# Fitting a minibinder to CutA

A histidine flanked by acidic residues marks the site on this target, the divalent-cation tolerance protein CutA from Streptosporangiales. A 94-residue minibinder lays its β-strands across the helices there.

Target sequence: MTRHVEVHVTTDSREEAEHIVDVAVASRVAAGAQISGPIVSTYWWQGEIQRNNEYLILMKTTTDRLDDLVVVVREAHSYETPEIVAVPIEGGLADYLNWITEETTVSRKGE

Starting binder: SKLYAVELGNRILIIRITKKEKYVSIFDEDERVFYNLKIKDGKIVAAKLEKSILERFKKMLEEFLENVEMPEEMKKIAEEAYELIKKAIEELER

Predicted complex (target, then binder):
Amino acid sequence: MTRHVEVHVTTDSREEAEHIVDVAVASRVAAGAQISGPIVSTYWWQGEIQRNNEYLILMKTTTDRLDDLVVVVREAHSYETPEIVAVPIEGGLADYLNWITEETTVSRKGE
Amino acid sequence: SKLYAVELGNRILIIRITKKEKYVSIFDEDERVFYNLKIKDGKIVAAKLEKSILERFKKMLEEFLENVEMPEEMKKIAEEAYELIKKAIEELER
Repeated sequence: MTRHVEVHVTTDSREEAEHIVDVAVASRVAAGAQISGPIVSTYWWQGEIQRNNEYLILMKTTTDRLDDLVVVVREAHSYETPEIVAVPIEGGLADYLNWITEETTVSRKGE
Repeated sequence: SKLYAVELGNRILIIRITKKEKYVSIFDEDERVFYNLKIKDGKIVAAKLEKSILERFKKMLEEFLENVEMPEEMKKIAEEAYELIKKAIEELER
């Protein structure tokens, strides 16, 4: 069975967030995406607590496409180690979940 | 911003246009590789591009330009990227 995931990505600029969602959706590794922000990120880094404004990206895809999505997002992202985390979708509106699968399924012309 | 995408086999060419910048990207699903190029003021900007990567990217762009119909604006930007990559390869060969 196809499993659906929501992928969380953060970045420190709105412009980069827009780039990431555009290339992820256009490459069909995500069916859709939302950008939220600014948000405040708080975390330990190199022995100190950091506080930074960032943008949160939510993307919908399938477990089958997750590795492809990670490649696309990493290459589009300015961070060496970006937050890219998948959260399983336990259920939802069937037509919506089917749409995620349909939009992320590879369609090969001229096969 | 404007966003164009066209497919060729297991590859997708993506062109993204903002007010100041143009992005040319290719995702290869078989090799699971994403090439990404930013163009600003007619120059390649902020690229982590070794010669071998540039050569593969150039070859893939050529294949799209030879084999895929695309909107005129998309085609012009893909051609610009091809020429810029060609020049970047030549500079690395000096």

That histidine, target H19, meets binder R16, Y23 and N36. Nearby, binder I14, F27 and F34 cover a largely nonpolar patch formed by target V23, A26, S27, V29 and V72.

All structures and outcomes here are computed, and none rests on a binding measurement. Each variant is built on and compared with the reference, the best design up to that point.

## R16H/E29D

Problem: What happens when binder R16 becomes histidine and E29 shortens to aspartate?

Solution: The pair is predicted to diminish binding and is dropped. On strand 2, H16 trades arginine's salt bridges to target E18 and D22 for hydrogen bonds to H19 and D22. Binder D29 keeps the bridge to target R65 but lies near the like-charged D68. Either change could be costly.

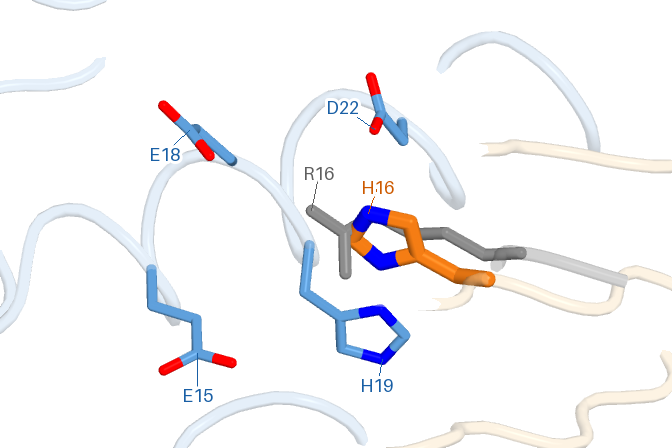
Binder R16H near target E18, H19 and D22, with the old side chain gray, the new one orange and target residues blue. The close-ups each come from a single predicted structure, whose polar contacts are dashed; a bond that most other predictions lack is treated as absent in the text.

## A5L/F27L

Problem: How does the binder fare with leucine at strand positions 5 and 27?

Solution: The variant is predicted to be harmless but no better, so the reference stays. Binder F27 rests against target S27, V29, D68 and V72, whereas L27 only grazes this patch. Binder L5 now reaches target A26 properly, and that gain may offset the loss.

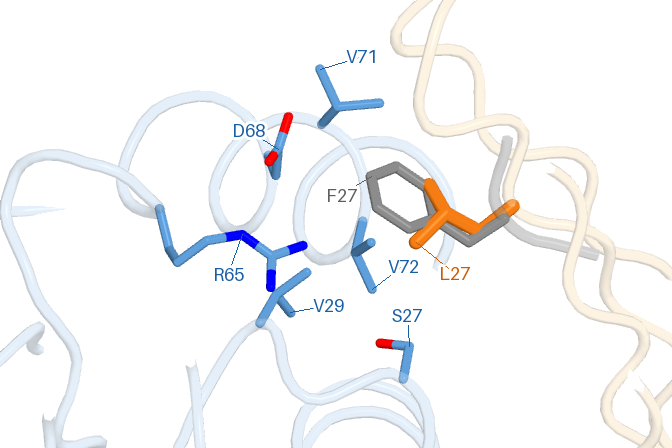
Binder F27L among target S27, V29, D68 and V72.

## L3R/R16Y

Problem: What follows from arginine at binder position 3 and tyrosine at 16?

Solution: These mutations are predicted to destabilize the complex severely and are discarded. Binder L3 and R16 both lie against target D22 in the reference, with R16 pairing with its charge. The variant cannot be placed reliably, so its contacts are unknown.

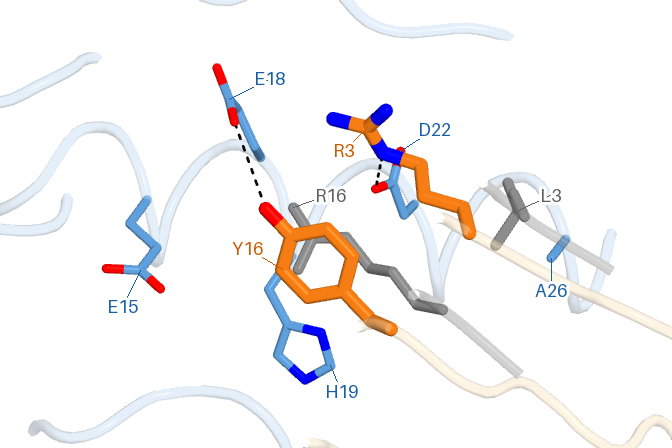
Binder L3R and R16Y with target E18, H19, D22 and A26.

## E21H/A88L

Problem: Suppose binder loop residue E21 becomes histidine and A88, in helix 2, becomes leucine. What changes?

Solution: This variant is predicted to boost binding and becomes the reference. Binder E21 has no lasting partner on the target, but H21 hydrogen-bonds to target E15. Replacing a negative charge with a donor plausibly suits this acidic spot. L88 stays off the interface, though an indirect contribution cannot be excluded.

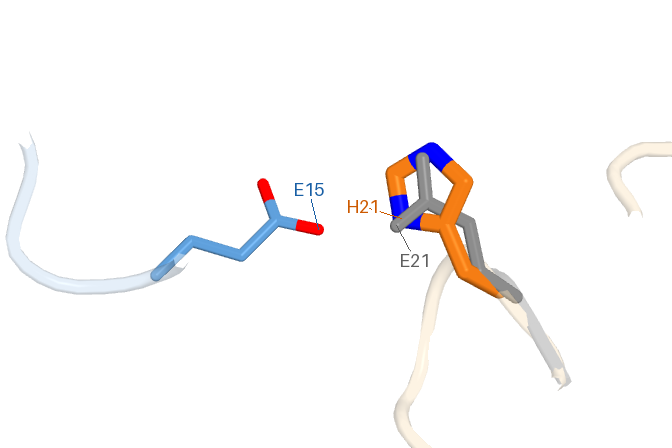
Binder E21H beside target E15.

## L3F/D30E

Problem: What do phenylalanine at binder position 3 and glutamate at 30 do?

Solution: Together they are predicted to be harmful, and neither is kept. Binder F3 touches target D22 and A26 just as leucine does, and neither acid at loop position 30 holds a steady contact. The contacts leave this result unexplained.

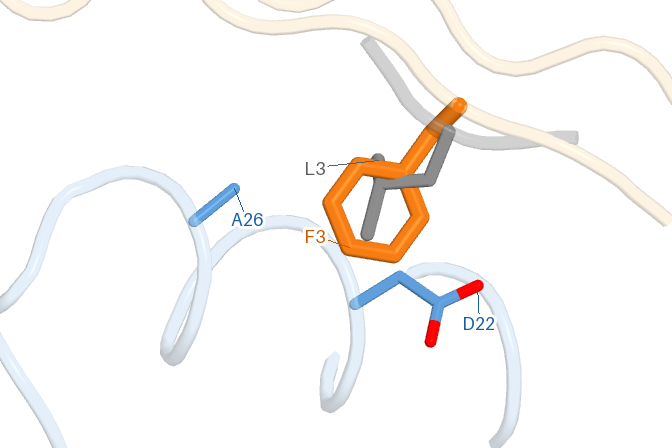
Binder L3F beside target D22 and A26.

## R32N/K38R

Problem: On binder strand 4, what if R32 becomes asparagine and K38 becomes arginine?

Solution: Binding is predicted to diminish, and the reference stands. Binder N32 still touches target D68 and V71 but lacks arginine's salt bridges to D67 and D68. Binder R38 loses lysine's faint contact with target E15. The lost bridges are an obvious suspect, but this pair cannot separate the effects.

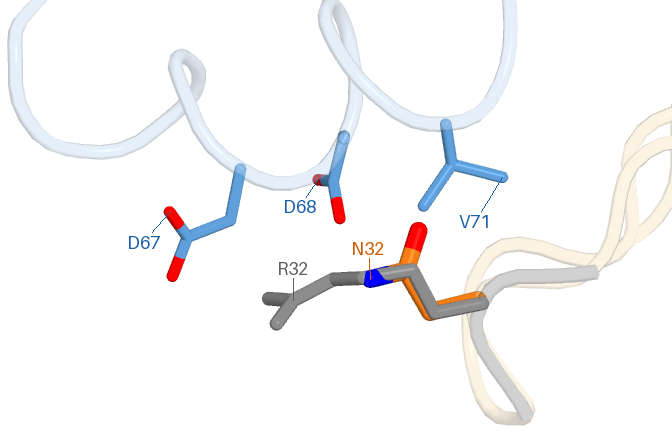
Binder R32N with target D67, D68 and V71.

## I14Y/D30Y

Problem: How does tyrosine serve at binder positions 14 and 30?

Solution: The variant is predicted to be very harmful and is set aside. Binder I14 normally nestles against target V23, A26 and S27, while D30 has no stable partner. A bulky tyrosine may not fit at 14, though no dependable model of the complex is available to show it.

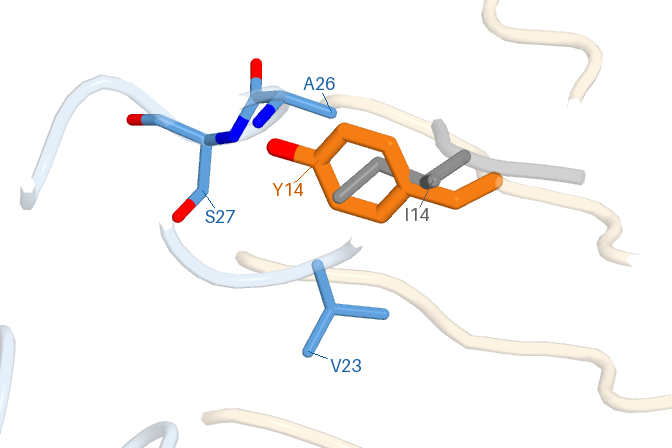
Binder I14Y with target V23, A26 and S27.

## L3F/K38S

Problem: What results when binder L3F is paired with serine at 38?

Solution: The combination is predicted to destabilize the complex and is not retained. Binder F3 keeps leucine's neighbours, target D22 and A26, while S38 gives up a marginal contact with target E15. Such small differences offer no clear explanation.

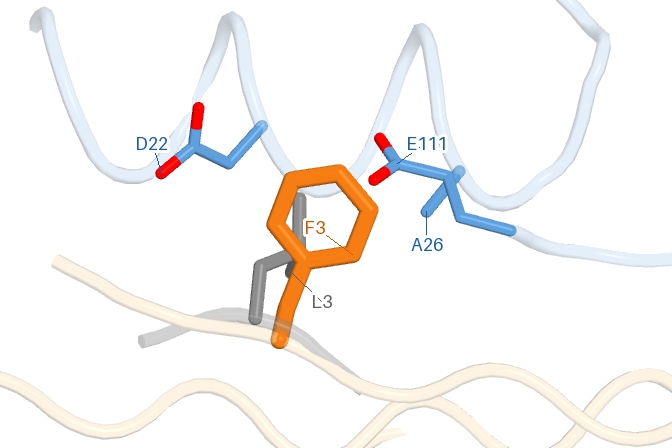
Binder L3F with target D22, A26 and E111.

## R16H/K19E/K20N/E29D

Problem: How do binder R16H and E29D behave alongside the loop mutations K19E and K20N?

Solution: The set is predicted to stabilize the complex, and all four enter the reference. Binder H16 again hydrogen-bonds to target H19 and D22, while D29 keeps the bridge to target R65 but loses that to R108. Binder E19 stays free, but N20 and T18 gain hydrogen bonds to target E15, and binder H21 settles against it.

Since R16H/E29D alone fares worse in the starting binder, the remodelled loop, including the earlier H21, probably makes the difference.

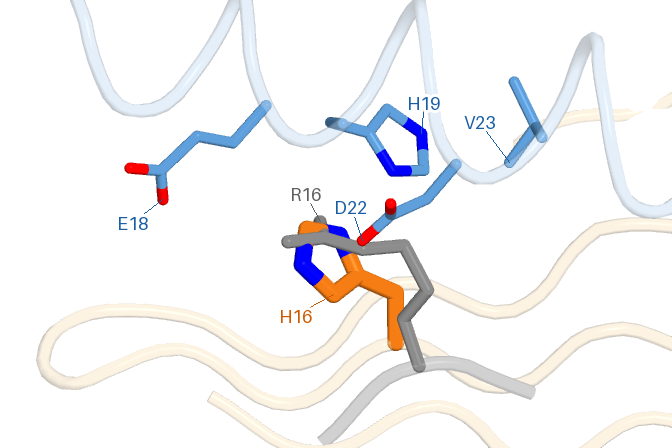
Binder R16H among target E18, H19, D22 and V23.

## Y23L/D30G/R32N/F34W

Problem: What is the joint effect of binder Y23L, D30G, R32N and F34W?

Solution: They are predicted to diminish binding sharply, and none is kept. In the reference, binder Y23 engages target E15 and H19, binder R32 pairs with target D68, and binder F34 covers target V23, V72 and E75. The variant has no trustworthy placement, perhaps because so much is disturbed at once.

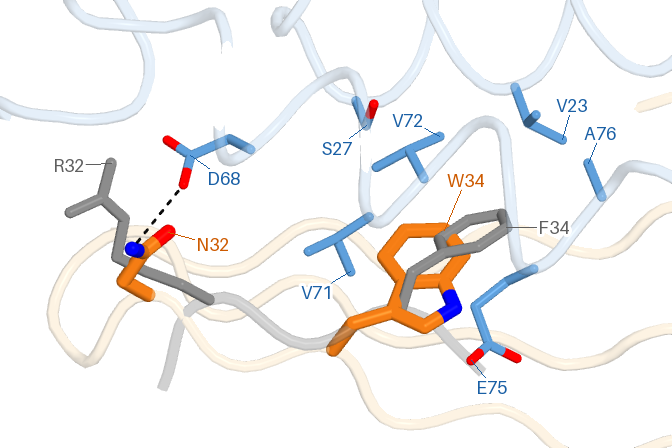
Binder F34W and R32N with target V23, D68, V72 and E75.

## F27L/N36H

Problem: What happens when binder F27L comes with histidine at strand position 36?

Solution: This pairing is predicted to be harmful, leaving the reference unchanged. Binder H36 preserves the hydrogen bonds to target H19 and the E75 backbone, and adds packing against E75 and A76. However, binder L27 retains only target S27, and binder Y23 lets go of target E15. These losses seem to outweigh the gains.

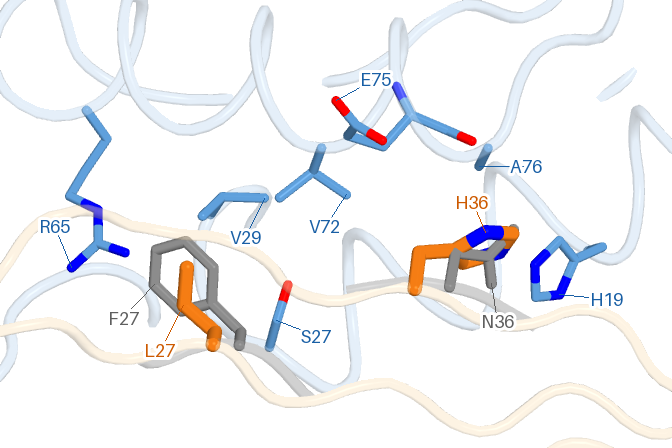
Binder F27L and N36H with target H19, S27, V29, V72 and E75.

## E7D/I12V/H16R/F34L

Problem: How do the binder's strands respond to E7D, I12V, H16R and F34L?

Solution: The mutations are predicted to destabilize the complex and are dropped. Binder D7 and V12 reach target R108, binder R16 regains bridges to target E18 and D22, and L34 keeps phenylalanine's partners. Against this, H16's hydrogen bonds vanish and the binder loop loosens around target E15. That loosening or the smaller side chain at 34 may be responsible.

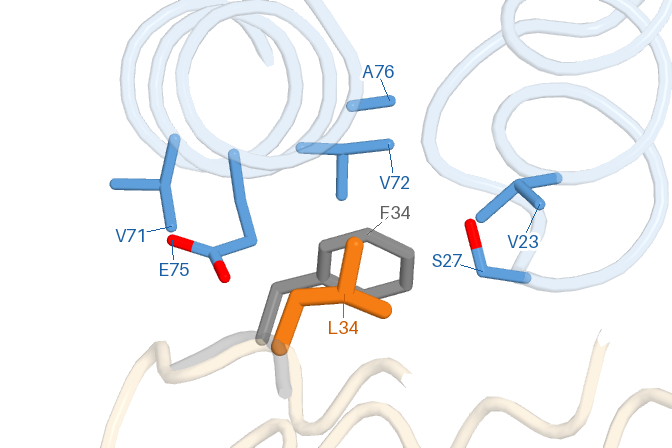
Binder F34L facing target V23, V72 and E75.

## L3H/F34L

Problem: What about histidine at binder position 3 with leucine at 34?

Solution: Binding is predicted to diminish greatly, so the reference holds. Binder H3 still lies against target D22, but binder L34 loses target V23 while keeping V72 and E75. Poorer coverage of the nonpolar patch is a plausible cause, although a more polar residue at 3 may contribute.

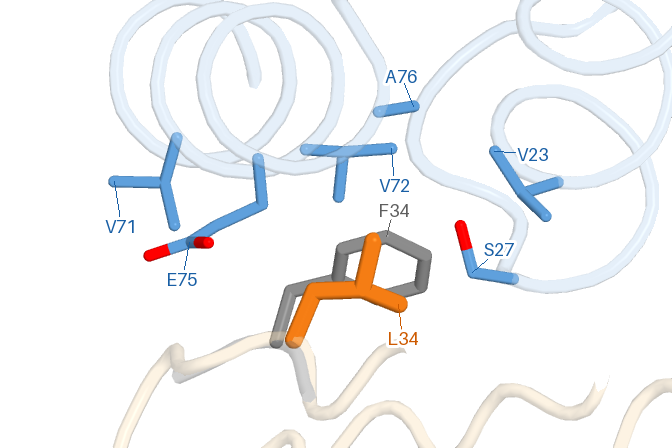
Binder F34L amid target V23, S27, V72 and E75.

## A5V/I53K

Problem: What comes of valine at binder position 5 and lysine at 53, in helix 1?

Solution: The pair is predicted to be helpful and is carried forward. Binder V5 brushes target A26, where alanine has no steady contact, and K53 remains off the interface. Elsewhere, binder I12 meets target S27 and binder D30 bridges to target R108. The benefit may therefore come from a subtle reseating of the binder.

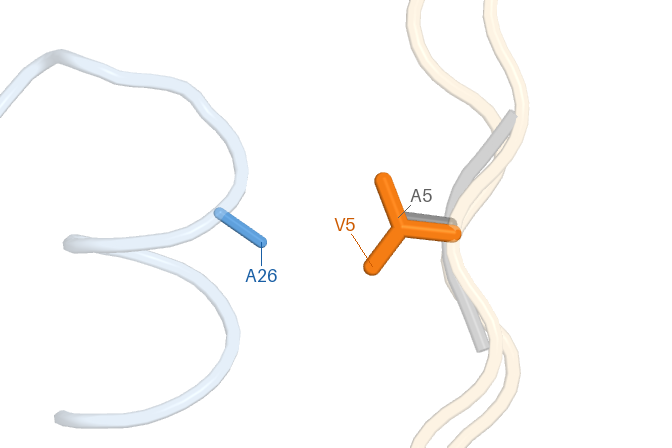
Binder A5V beside target A26.

## L3F/T18Q/D30E/K48E

Problem: How does binder L3F fare with the loop mutations T18Q, D30E and K48E?

Solution: The set is predicted to be strongly harmful and is rejected. Binder K48 hydrogen-bonds to the backbone of target R74, H77 and Y79. E48 loses all of this, probably because glutamate cannot donate to carbonyl oxygens. Binder E30 loses target R108, and binder Q18 bonds to the backbone of target E15 as H21 and Y23 lose their hydrogen bonds to that residue. Binder F3 still meets target D22. No single mutation can be blamed.

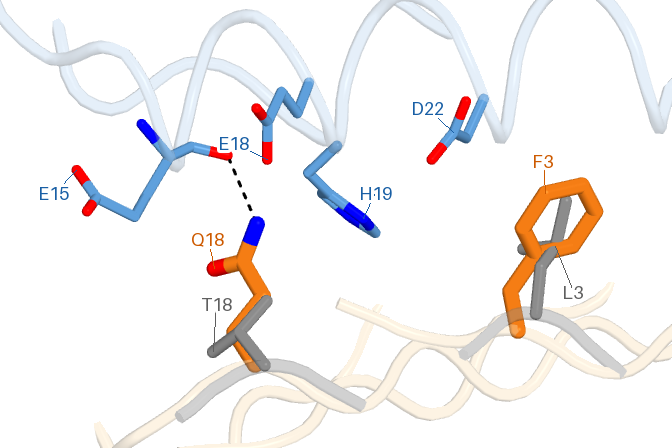
Binder T18Q and L3F with target E15, E18, H19 and D22.

## G9E/I12V/N20K/R32G

Problem: What do G9E, I12V, N20K and R32G do to the binder?

Solution: They are predicted to leave binding about unchanged, and the reference stays. Binder G32 gives up the salt bridge to target D68, while positions 9, 12 and 20 behave much as before. Binder V5 sits more firmly on target A26. The bridge appears dispensable here, which cautions against blaming R32N alone for the earlier losses.

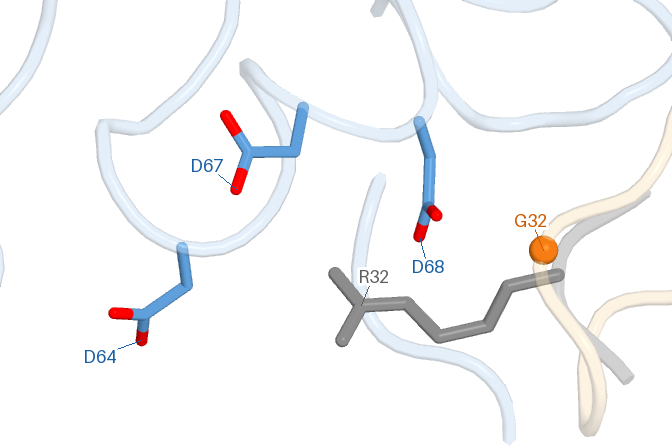
Binder R32G with target D64, D67 and D68.

## The resulting design

The best design carries A5V/R16H/K19E/K20N/E21H/E29D/I53K/A88L. Together these mutations are predicted to boost binding greatly over the start, and the interface is modelled with confidence.

Final binder: SKLYVVELGNRILIIHITENHKYVSIFDDDERVFYNLKIKDGKIVAAKLEKSKLERFKKMLEEFLENVEMPEEMKKIAEEAYELIKKLIEELER

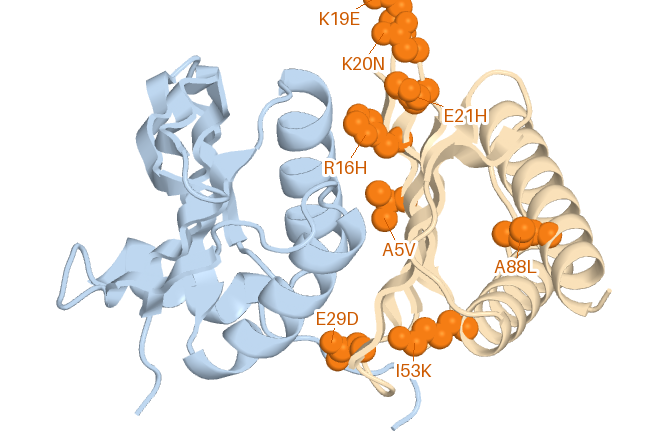
The final complex, with the target pale blue, the binder pale orange and side chains that differ from the start as orange spheres.

## What CutA wants from a binder

The predictions favor a nonpolar centre, with binder I14, F27 and F34 over target V23, A26, V29 and V72, and binder L3 alongside. Every variant that replaces L3, I14 or F34 fares worse, though always with other mutations present. Leucine at 27 is tolerated only in the variant that also has L5.

Around that centre, they favor hydrogen-bonding side chains: binder T18, H21 and Y23 for target E15, binder H16 and N36 for target H19, and binder K48 for the target backbone near H77. H16 is favored only together with the remodelled loop. Acidic binder residues at 29 and 30 complement target R65 and R108, while the salt bridge from binder R32 appears optional.

The predictions argue against a bulky residue at binder position 14, a resized side chain at 34, a negative charge at 21 or 48, and extra salt bridges gained at the expense of the contacts around target E15.